User: The target is a glutaminase from Microbacteriaceae.

Target sequence: MDETPSEQVRRLVARSIEALEAQNVHDEALGVMREPRGFSVFKTAPMIVPAGRAWRLGVLLVDRSGGVYETGDVTRAIEPLRAVTNRSAEAEARRDDRRAAARGKFPEGEVVNHRYAPLALDDESLAAGSGPLEVRDGAVVVHWDRSSPGRGVSTLDRYLADRVSVLTLD

Starting nanobody, numbered sequentially: QVQLVESGGGLVQAGGSLRLSCAASGFTIRLAYVYWYRQAPGKEREWVAAISPAGSIKEYADSVKGRFTISRDNAKNTVYLQMNSLKPEDTAVYYCYVDDYDDYWGQGTQVTVSA

Co-folded model of the target and the binder:
Amino acid sequence: MDETPSEQVRRLVARSIEALEAQNVHDEALGVMREPRGFSVFKTAPMIVPAGRAWRLGVLLVDRSGGVYETGDVTRAIEPLRAVTNRSAEAEARRDDRRAAARGKFPEGEVVNHRYAPLALDDESLAAGSGPLEVRDGAVVVHWDRSSPGRGVSTLDRYLADRVSVLTLD
Amino acid sequence: QVQLVESGGGLVQAGGSLRLSCAASGFTIRLAYVYWYRQAPGKEREWVAAISPAGSIKEYADSVKGRFTISRDNAKNTVYLQMNSLKPEDTAVYYCYVDDYDDYWGQGTQVTVSA
């Protein structure tokens, strides 16, 4: 009997989780941005609140229950140093994210993932394409180069094995 | 002090070979994809090759496939680009790039291929 794409993903993810747990590999925080609340001078500042934990495996995040996400943005829960002016809009956005994470209830310096997206892993979704995942010739493949969609494709098996091997060799 | 330092560039005749190195200090590249880019005078920076953290996945631009080989030695925190059968159009400054938590670019090394 042939394994379906969904069964393939489940099996490979379970194998990865088992390896990561066996070596006590550090996971990272998952967080969700909370919108400012209130009006005028009583408006709260944006903050990133804890929403679980996952291992960051490149373009994929994998949680301990087998949930798979497309990696979003990464920041640290530490207040940025004051002082530097004339930063680009992108640099200010990164500093804003860091401040929002610092206001969250994370250990100081925690690596925090946010703006990640859950991936649909049923057979129909995988066949149509689920974030960086799709089916080619009966195998699930990963588009690992986020900057150039037509470049950088590997089977999920090879992709996960490559990432996990470097995390567990320490 | 976080640094990426390329080396191994130089002047070579067409058909020759060079081996570039990219050494990281102040951080580890073991968990990251590492890329080689190049930029010829007056042109946009272009992607050349990429290598996965364990080195099991490698990709090349069509213009260099079969001539260039990317490799890595994680124990030495270094990535290499072996360039064979060099052509004048390979003349460029070559940069290594690590897309990690923060983007890291090297300073570049000049490769000049004479006819």

All structures and binding effects here are computed, not measured.

The first trial is L31I/G55Q/S56N in the nanobody. L31 packs against the target's V166 and L167, and the three backbones hydrogen-bond to its R163, D162 and R158. The S56 side chain also bonds to D162. What happens?

Reply: The variant scores far below the start and has no reliable pose. Replacing glycine may strain this CDR2 turn, but the three effects can't be separated.

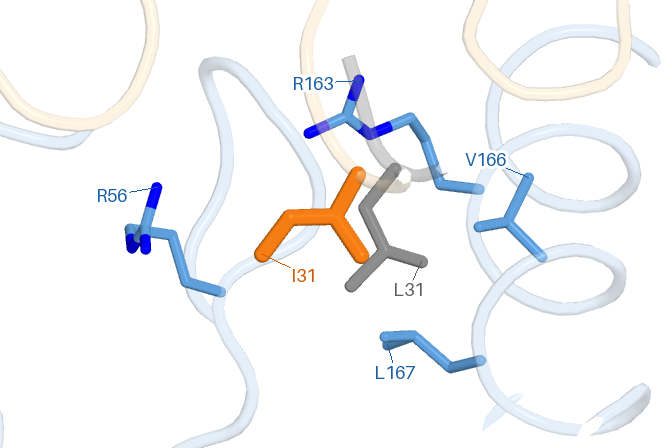
L31I near the target's R163, V166 and L167, with the old side chain gray, the new one orange and target residues blue. Only one of the repeated predictions is pictured each time, with dashes for its possible hydrogen bonds; the text goes by what most predictions agree on, which may be fewer bonds.

User: What about S52D/P53R/A54L in CDR2? S52 and the A54 backbone hydrogen-bond to the target's D162, while P53 rests on R163 and V166.

Reply: This is a much poorer predicted binder, with no dependable placement. An acid beside the target's D162 and an arginine beside its R163 could both be repelled.

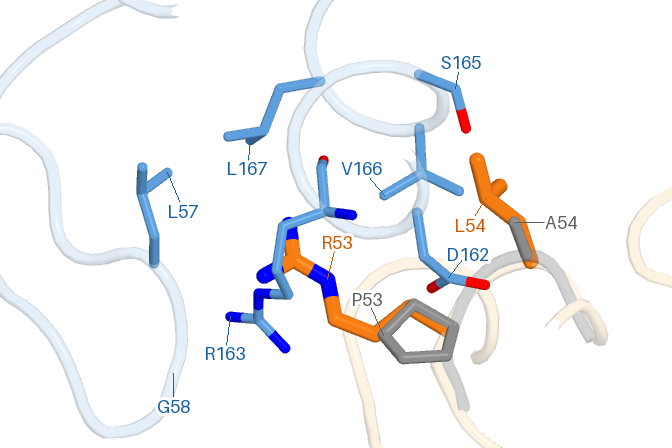
P53R and A54L laid onto the earlier pose, near the target's D162, R163 and V166.

User: D99T alters a CDR3 residue with no steady target contact. Does it matter?

Reply: It scores above the start and becomes the running best. T99 makes no lasting contact either, but the nanobody's D100 gains a salt bridge to the target's R56, and Y101 now packs on that arginine. Removing a neighboring charge may let the loop settle differently.

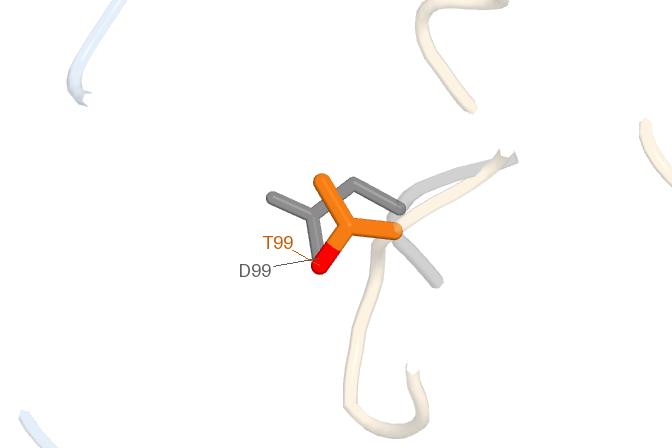
D99T, with no target residue close enough to draw.

User: With T99 in place, how does Y101Q fare? This CDR3 tyrosine lies against the target's R56 and V74.

Reply: It scores about level with the running best, so tyrosine stays. Glutamine touches the target's D73 and V74, suggesting that the ring is dispensable.

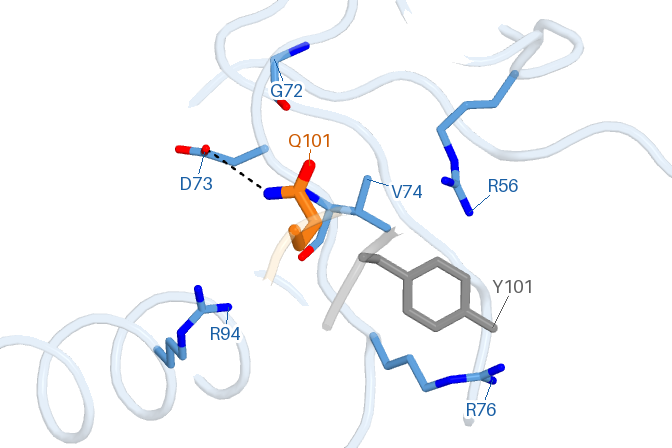
Y101Q near the target's R56, D73 and V74.

User: And R30T/S52N/S56D? R30, in CDR1, hydrogen-bonds to the backbone of the target's V166, and both serines bond to its D162.

Reply: The score falls far below the running best, and the pose is uncertain. D56 would put an acid where a hydroxyl serves the target's carboxylate, though the other changes may contribute.

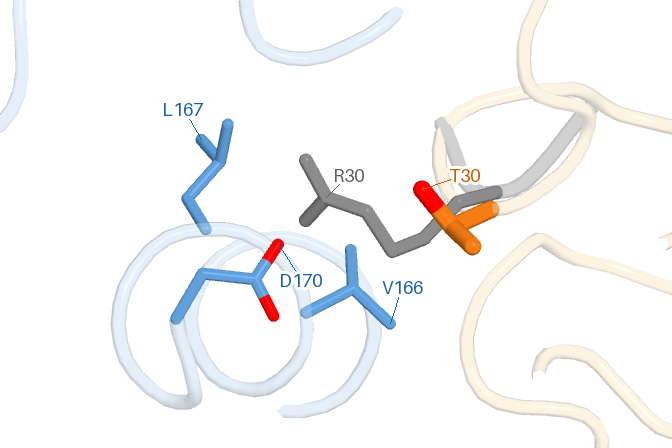
R30T laid onto the earlier pose, near the target's V166, L167 and D170.

User: Y35D replaces a CDR1 tyrosine that only grazes the target's W144, D145 and S147. What is the effect?

Reply: It makes a far poorer predicted binder, without a credible pose. Such light contacts don't explain that. The ring may support the nanobody's binding surface, or the new acid may be repelled by the target's D145.

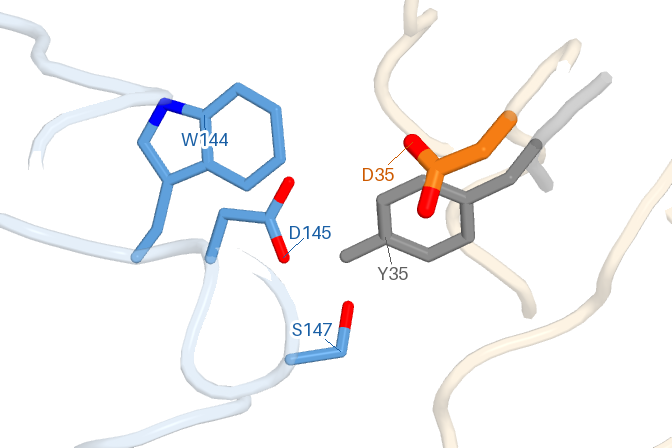
Y35D near the target's W144, D145 and S147.

User: Next is R30L/L31N/Y33P in CDR1. R30 and L31 hold the target's R163, V166 and L167, and Y33 packs on its W144 and Y159.

Reply: The variant scores far below the running best, and no pose is trustworthy. Lost hydrophobic packing at 31 or a backbone distorted by proline could each be responsible.

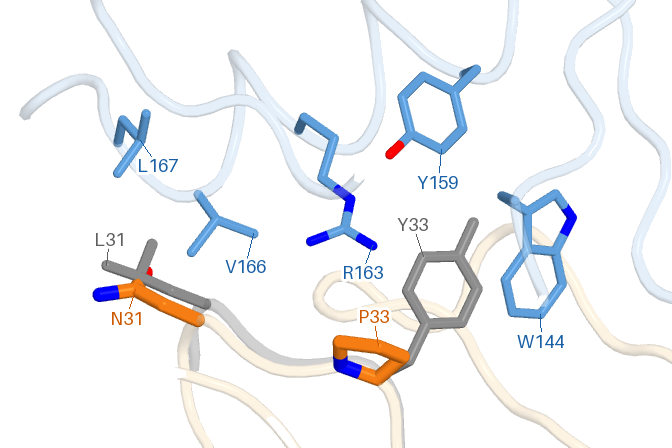
L31N and Y33P near the target's W144, Y159, V166 and L167.

User: How about Y33M/K58T/D103Q? Y33 sits against the target's W144 and Y159, while K58 in CDR2 and D103 in CDR3 have no steady partners.

Reply: This is a far better predicted binder, and all three changes enter the running best. M33 packs on W144 alone, T58 and Q103 make no lasting contact, and the nanobody's Y101 gains a hydrogen bond to the target's E28. Flexible methionine may fit the tryptophan more comfortably, but no single change can take the credit.

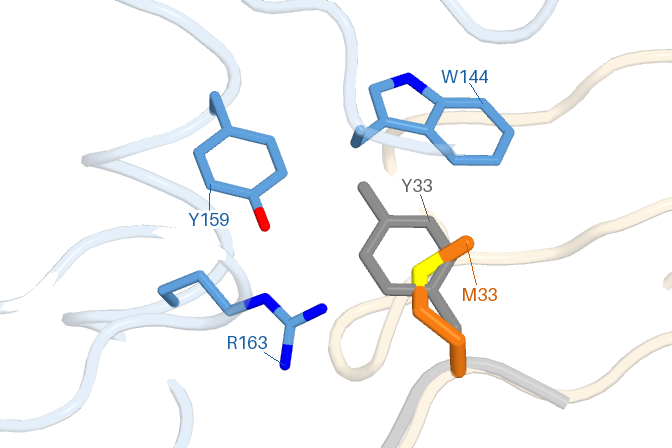
Y33M near the target's W144, Y159 and R163.

User: I57V shortens a CDR2 side chain that touches the target's W144, S154, R158 and Y159. How does it compare?

Reply: It scores below the running best. Valine keeps three partners but no longer reaches Y159, although the nanobody's R30 gains packing on the target's V166. Isoleucine's extra carbon probably fills this site more completely.

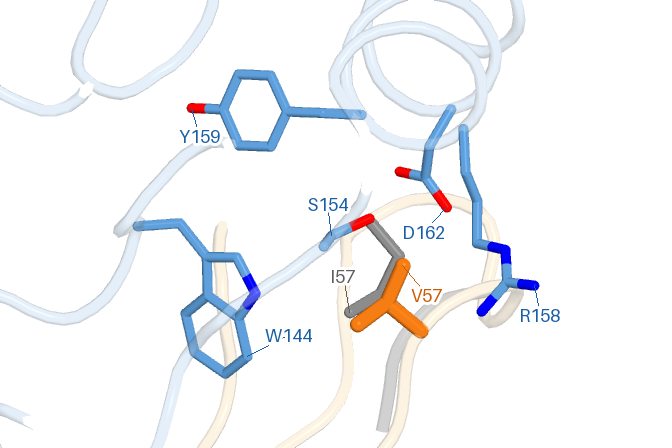
I57V near the target's W144, S154, R158 and Y159.

User: What does Y101Q do in this background, where the tyrosine bonds to the target's E28 and packs on R56, V74 and V111?

Reply: The score is essentially unchanged, and the running best stands. Glutamine keeps only V74 and V111, so the E28 bond seems to add little.

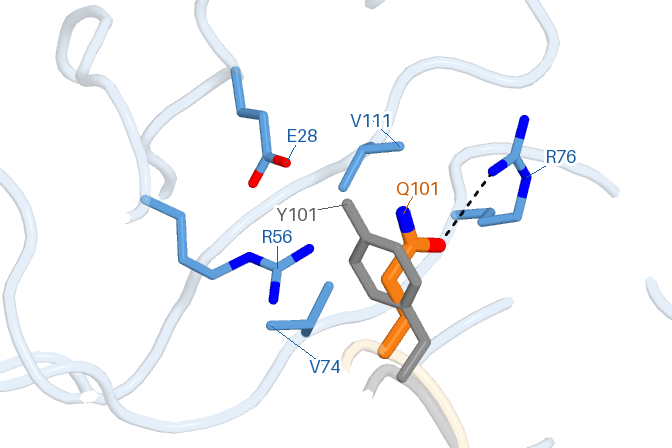
Y101Q near the target's E28, R56, V74 and V111.

User: And I57S, at the isoleucine lying against the target's W144, S154, R158 and Y159?

Reply: The result is a much poorer predicted binder. Serine hydrogen-bonds to S154 but gives up the packing. Elsewhere, the nanobody's L31 loses its bond to the target's R163, and R30 gains contact with V166. Taken with valine, this suggests that the cost grows as hydrophobic bulk is removed.

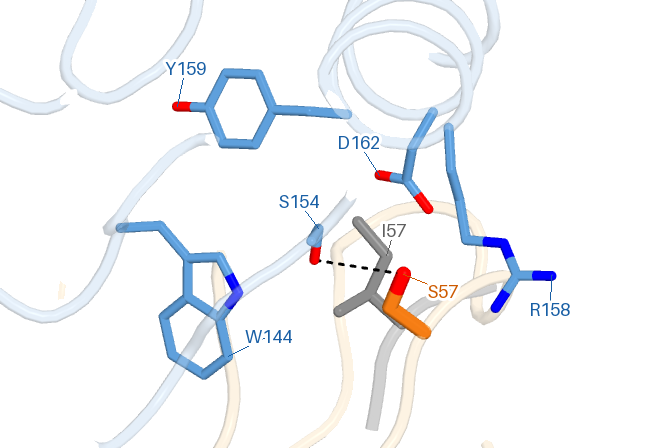
I57S near the target's W144, S154, R158 and Y159.

User: P53M replaces the CDR2 proline resting on the target's R163 and V166. What follows?

Reply: It scores far below the running best. Methionine keeps both contacts and adds a backbone hydrogen bond to D162. However, the nanobody's L31 comes off the target's V166 and L167, and Y101 comes off R56. The longer side chain may crowd CDR1, or the loop may need proline's rigidity.

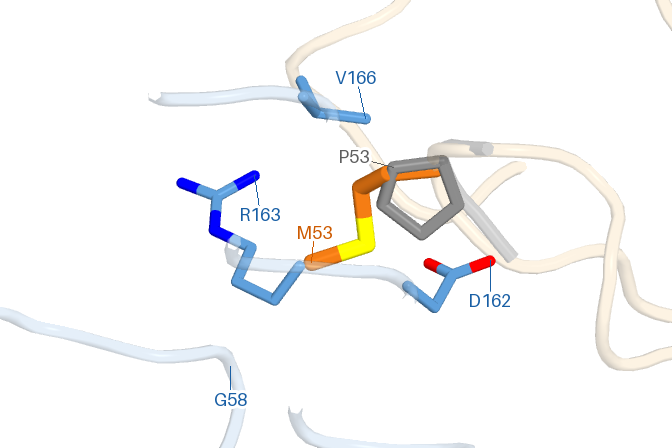
P53M near the target's D162, R163 and V166.

User: How does Y101R fare, given the tyrosine's contacts with the target's E28, R56, V74 and V111?

Reply: It scores on a par with the running best and isn't adopted. Arginine packs on V74 and sits near the target's like-charged R56 and R76. Exposure to solvent may soften the repulsion.

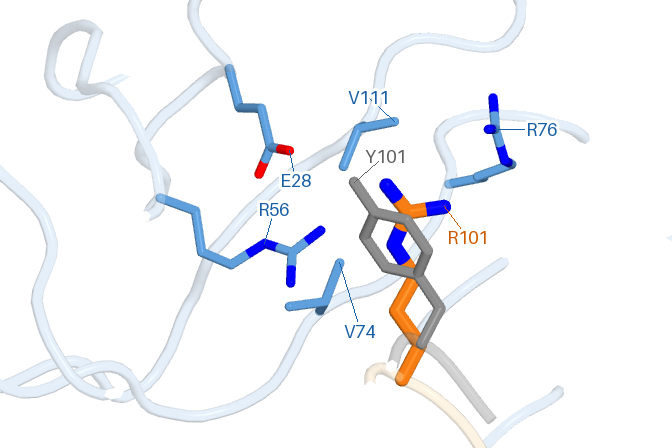
Y101R near the target's R56, V74 and R76.

User: What about S52E, at the serine that hydrogen-bonds to the target's D162?

Reply: It is a poorer predicted binder. Glutamate packs on W144 and forms a salt bridge with R163, and the nanobody's D62 pairs with the target's R151. But the serine's bond is gone, as are the backbone bonds from A54 and S56 to D162 and from L31 to R163. The new salt bridges apparently can't repay the disrupted network around D162.

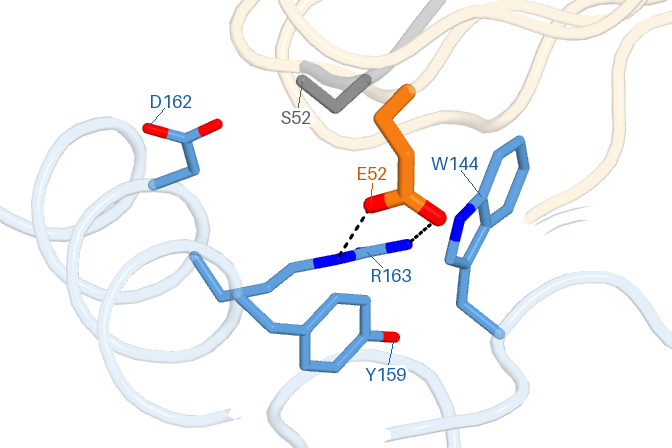
S52E near the target's W144, D162 and R163.

User: Y101H puts a smaller ring where tyrosine meets the target's E28, R56, V74 and V111. What is the outcome?

Reply: The score hardly moves, so tyrosine remains. Histidine hydrogen-bonds to R56 and packs on V74, the one partner shared by every residue tried here.

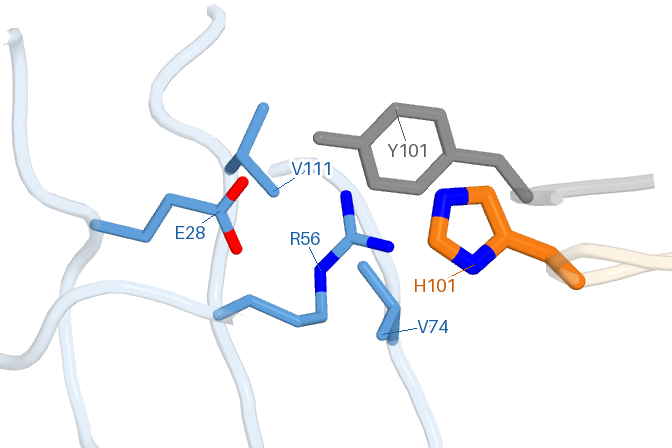
Y101H near the target's E28, R56, V74 and V111.

User: A50D adds a charge where a CDR2 alanine packs on the target's W144. How does it do?

Reply: It scores about the same as the running best and isn't kept. Aspartate just brushes W144, the nanobody's I57 loses that contact, and L31 loses its bond to the target's R163. The contacts don't explain why this is tolerated.

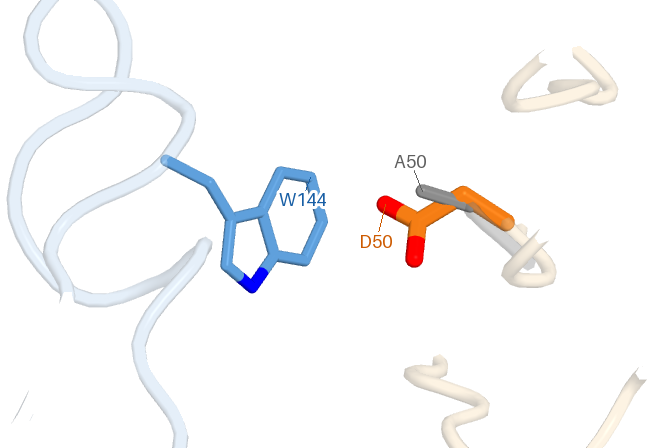
A50D beside the target's W144.

User: And R30F/G55R/S56D? R30 bonds to the backbone of the target's V166, while G55 and S56 bond to its D162.

Reply: This variant lands far below the running best, with no convincing pose. Phenylalanine can't donate arginine's hydrogen bond, arginine may strain the glycine turn, and aspartate would face another acid. Any of these could contribute.

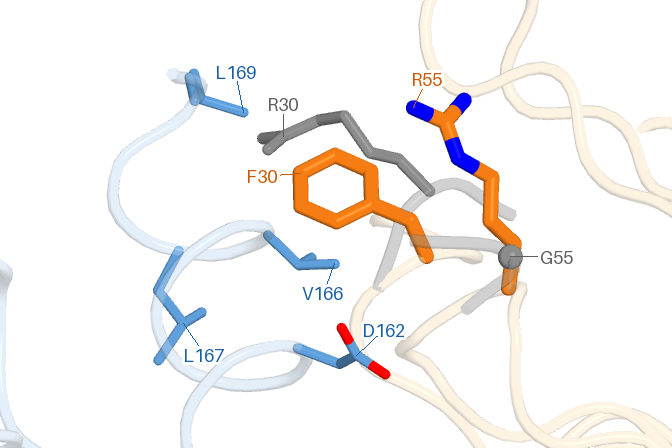
R30F and G55R near the target's D162, V166, L167 and L169.

User: Which design is best overall?

Reply: The one carrying Y33M/K58T/D99T/D103Q. It is a far better predicted binder than the start, and its interface is modelled with confidence.

Final sequence: QVQLVESGGGLVQAGGSLRLSCAASGFTIRLAMVYWYRQAPGKEREWVAAISPAGSITEYADSVKGRFTISRDNAKNTVYLQMNSLKPEDTAVYYCYVTDYDQYWGQGTQVTVSA

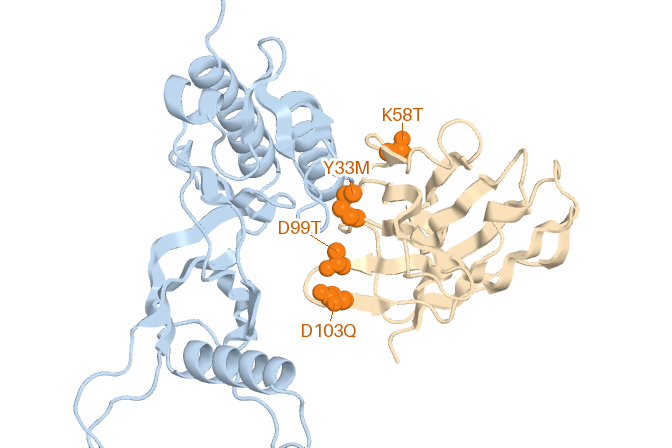
The final complex, with the target pale blue, the nanobody pale orange and its changed side chains as orange spheres.

User: What does this target want from a binder?

Reply: The predictions favor a compact CDR2 turn around the target's D162, with serines at nanobody positions 52 and 56, proline at 53, and backbone bonds from A54, G55 and S56. Beside it, the nanobody's R30 and L31 hold the target's helix at V166 and L167, though these two, like 54 to 56, are changed only in groups.

At the target's W144 and Y159, the predictions favor isoleucine's full hydrophobic bulk at nanobody position 57, with methionine at 33 as part of the best combination. In CDR3, they favor threonine at 99, with D100 pairing with the target's R56. Position 101 accepts tyrosine, glutamine, arginine or histidine.

They disfavor an acid at 52 or 35, a smaller side chain at 57, methionine at 53, and replacing several contact residues in CDR1 or CDR2 at once.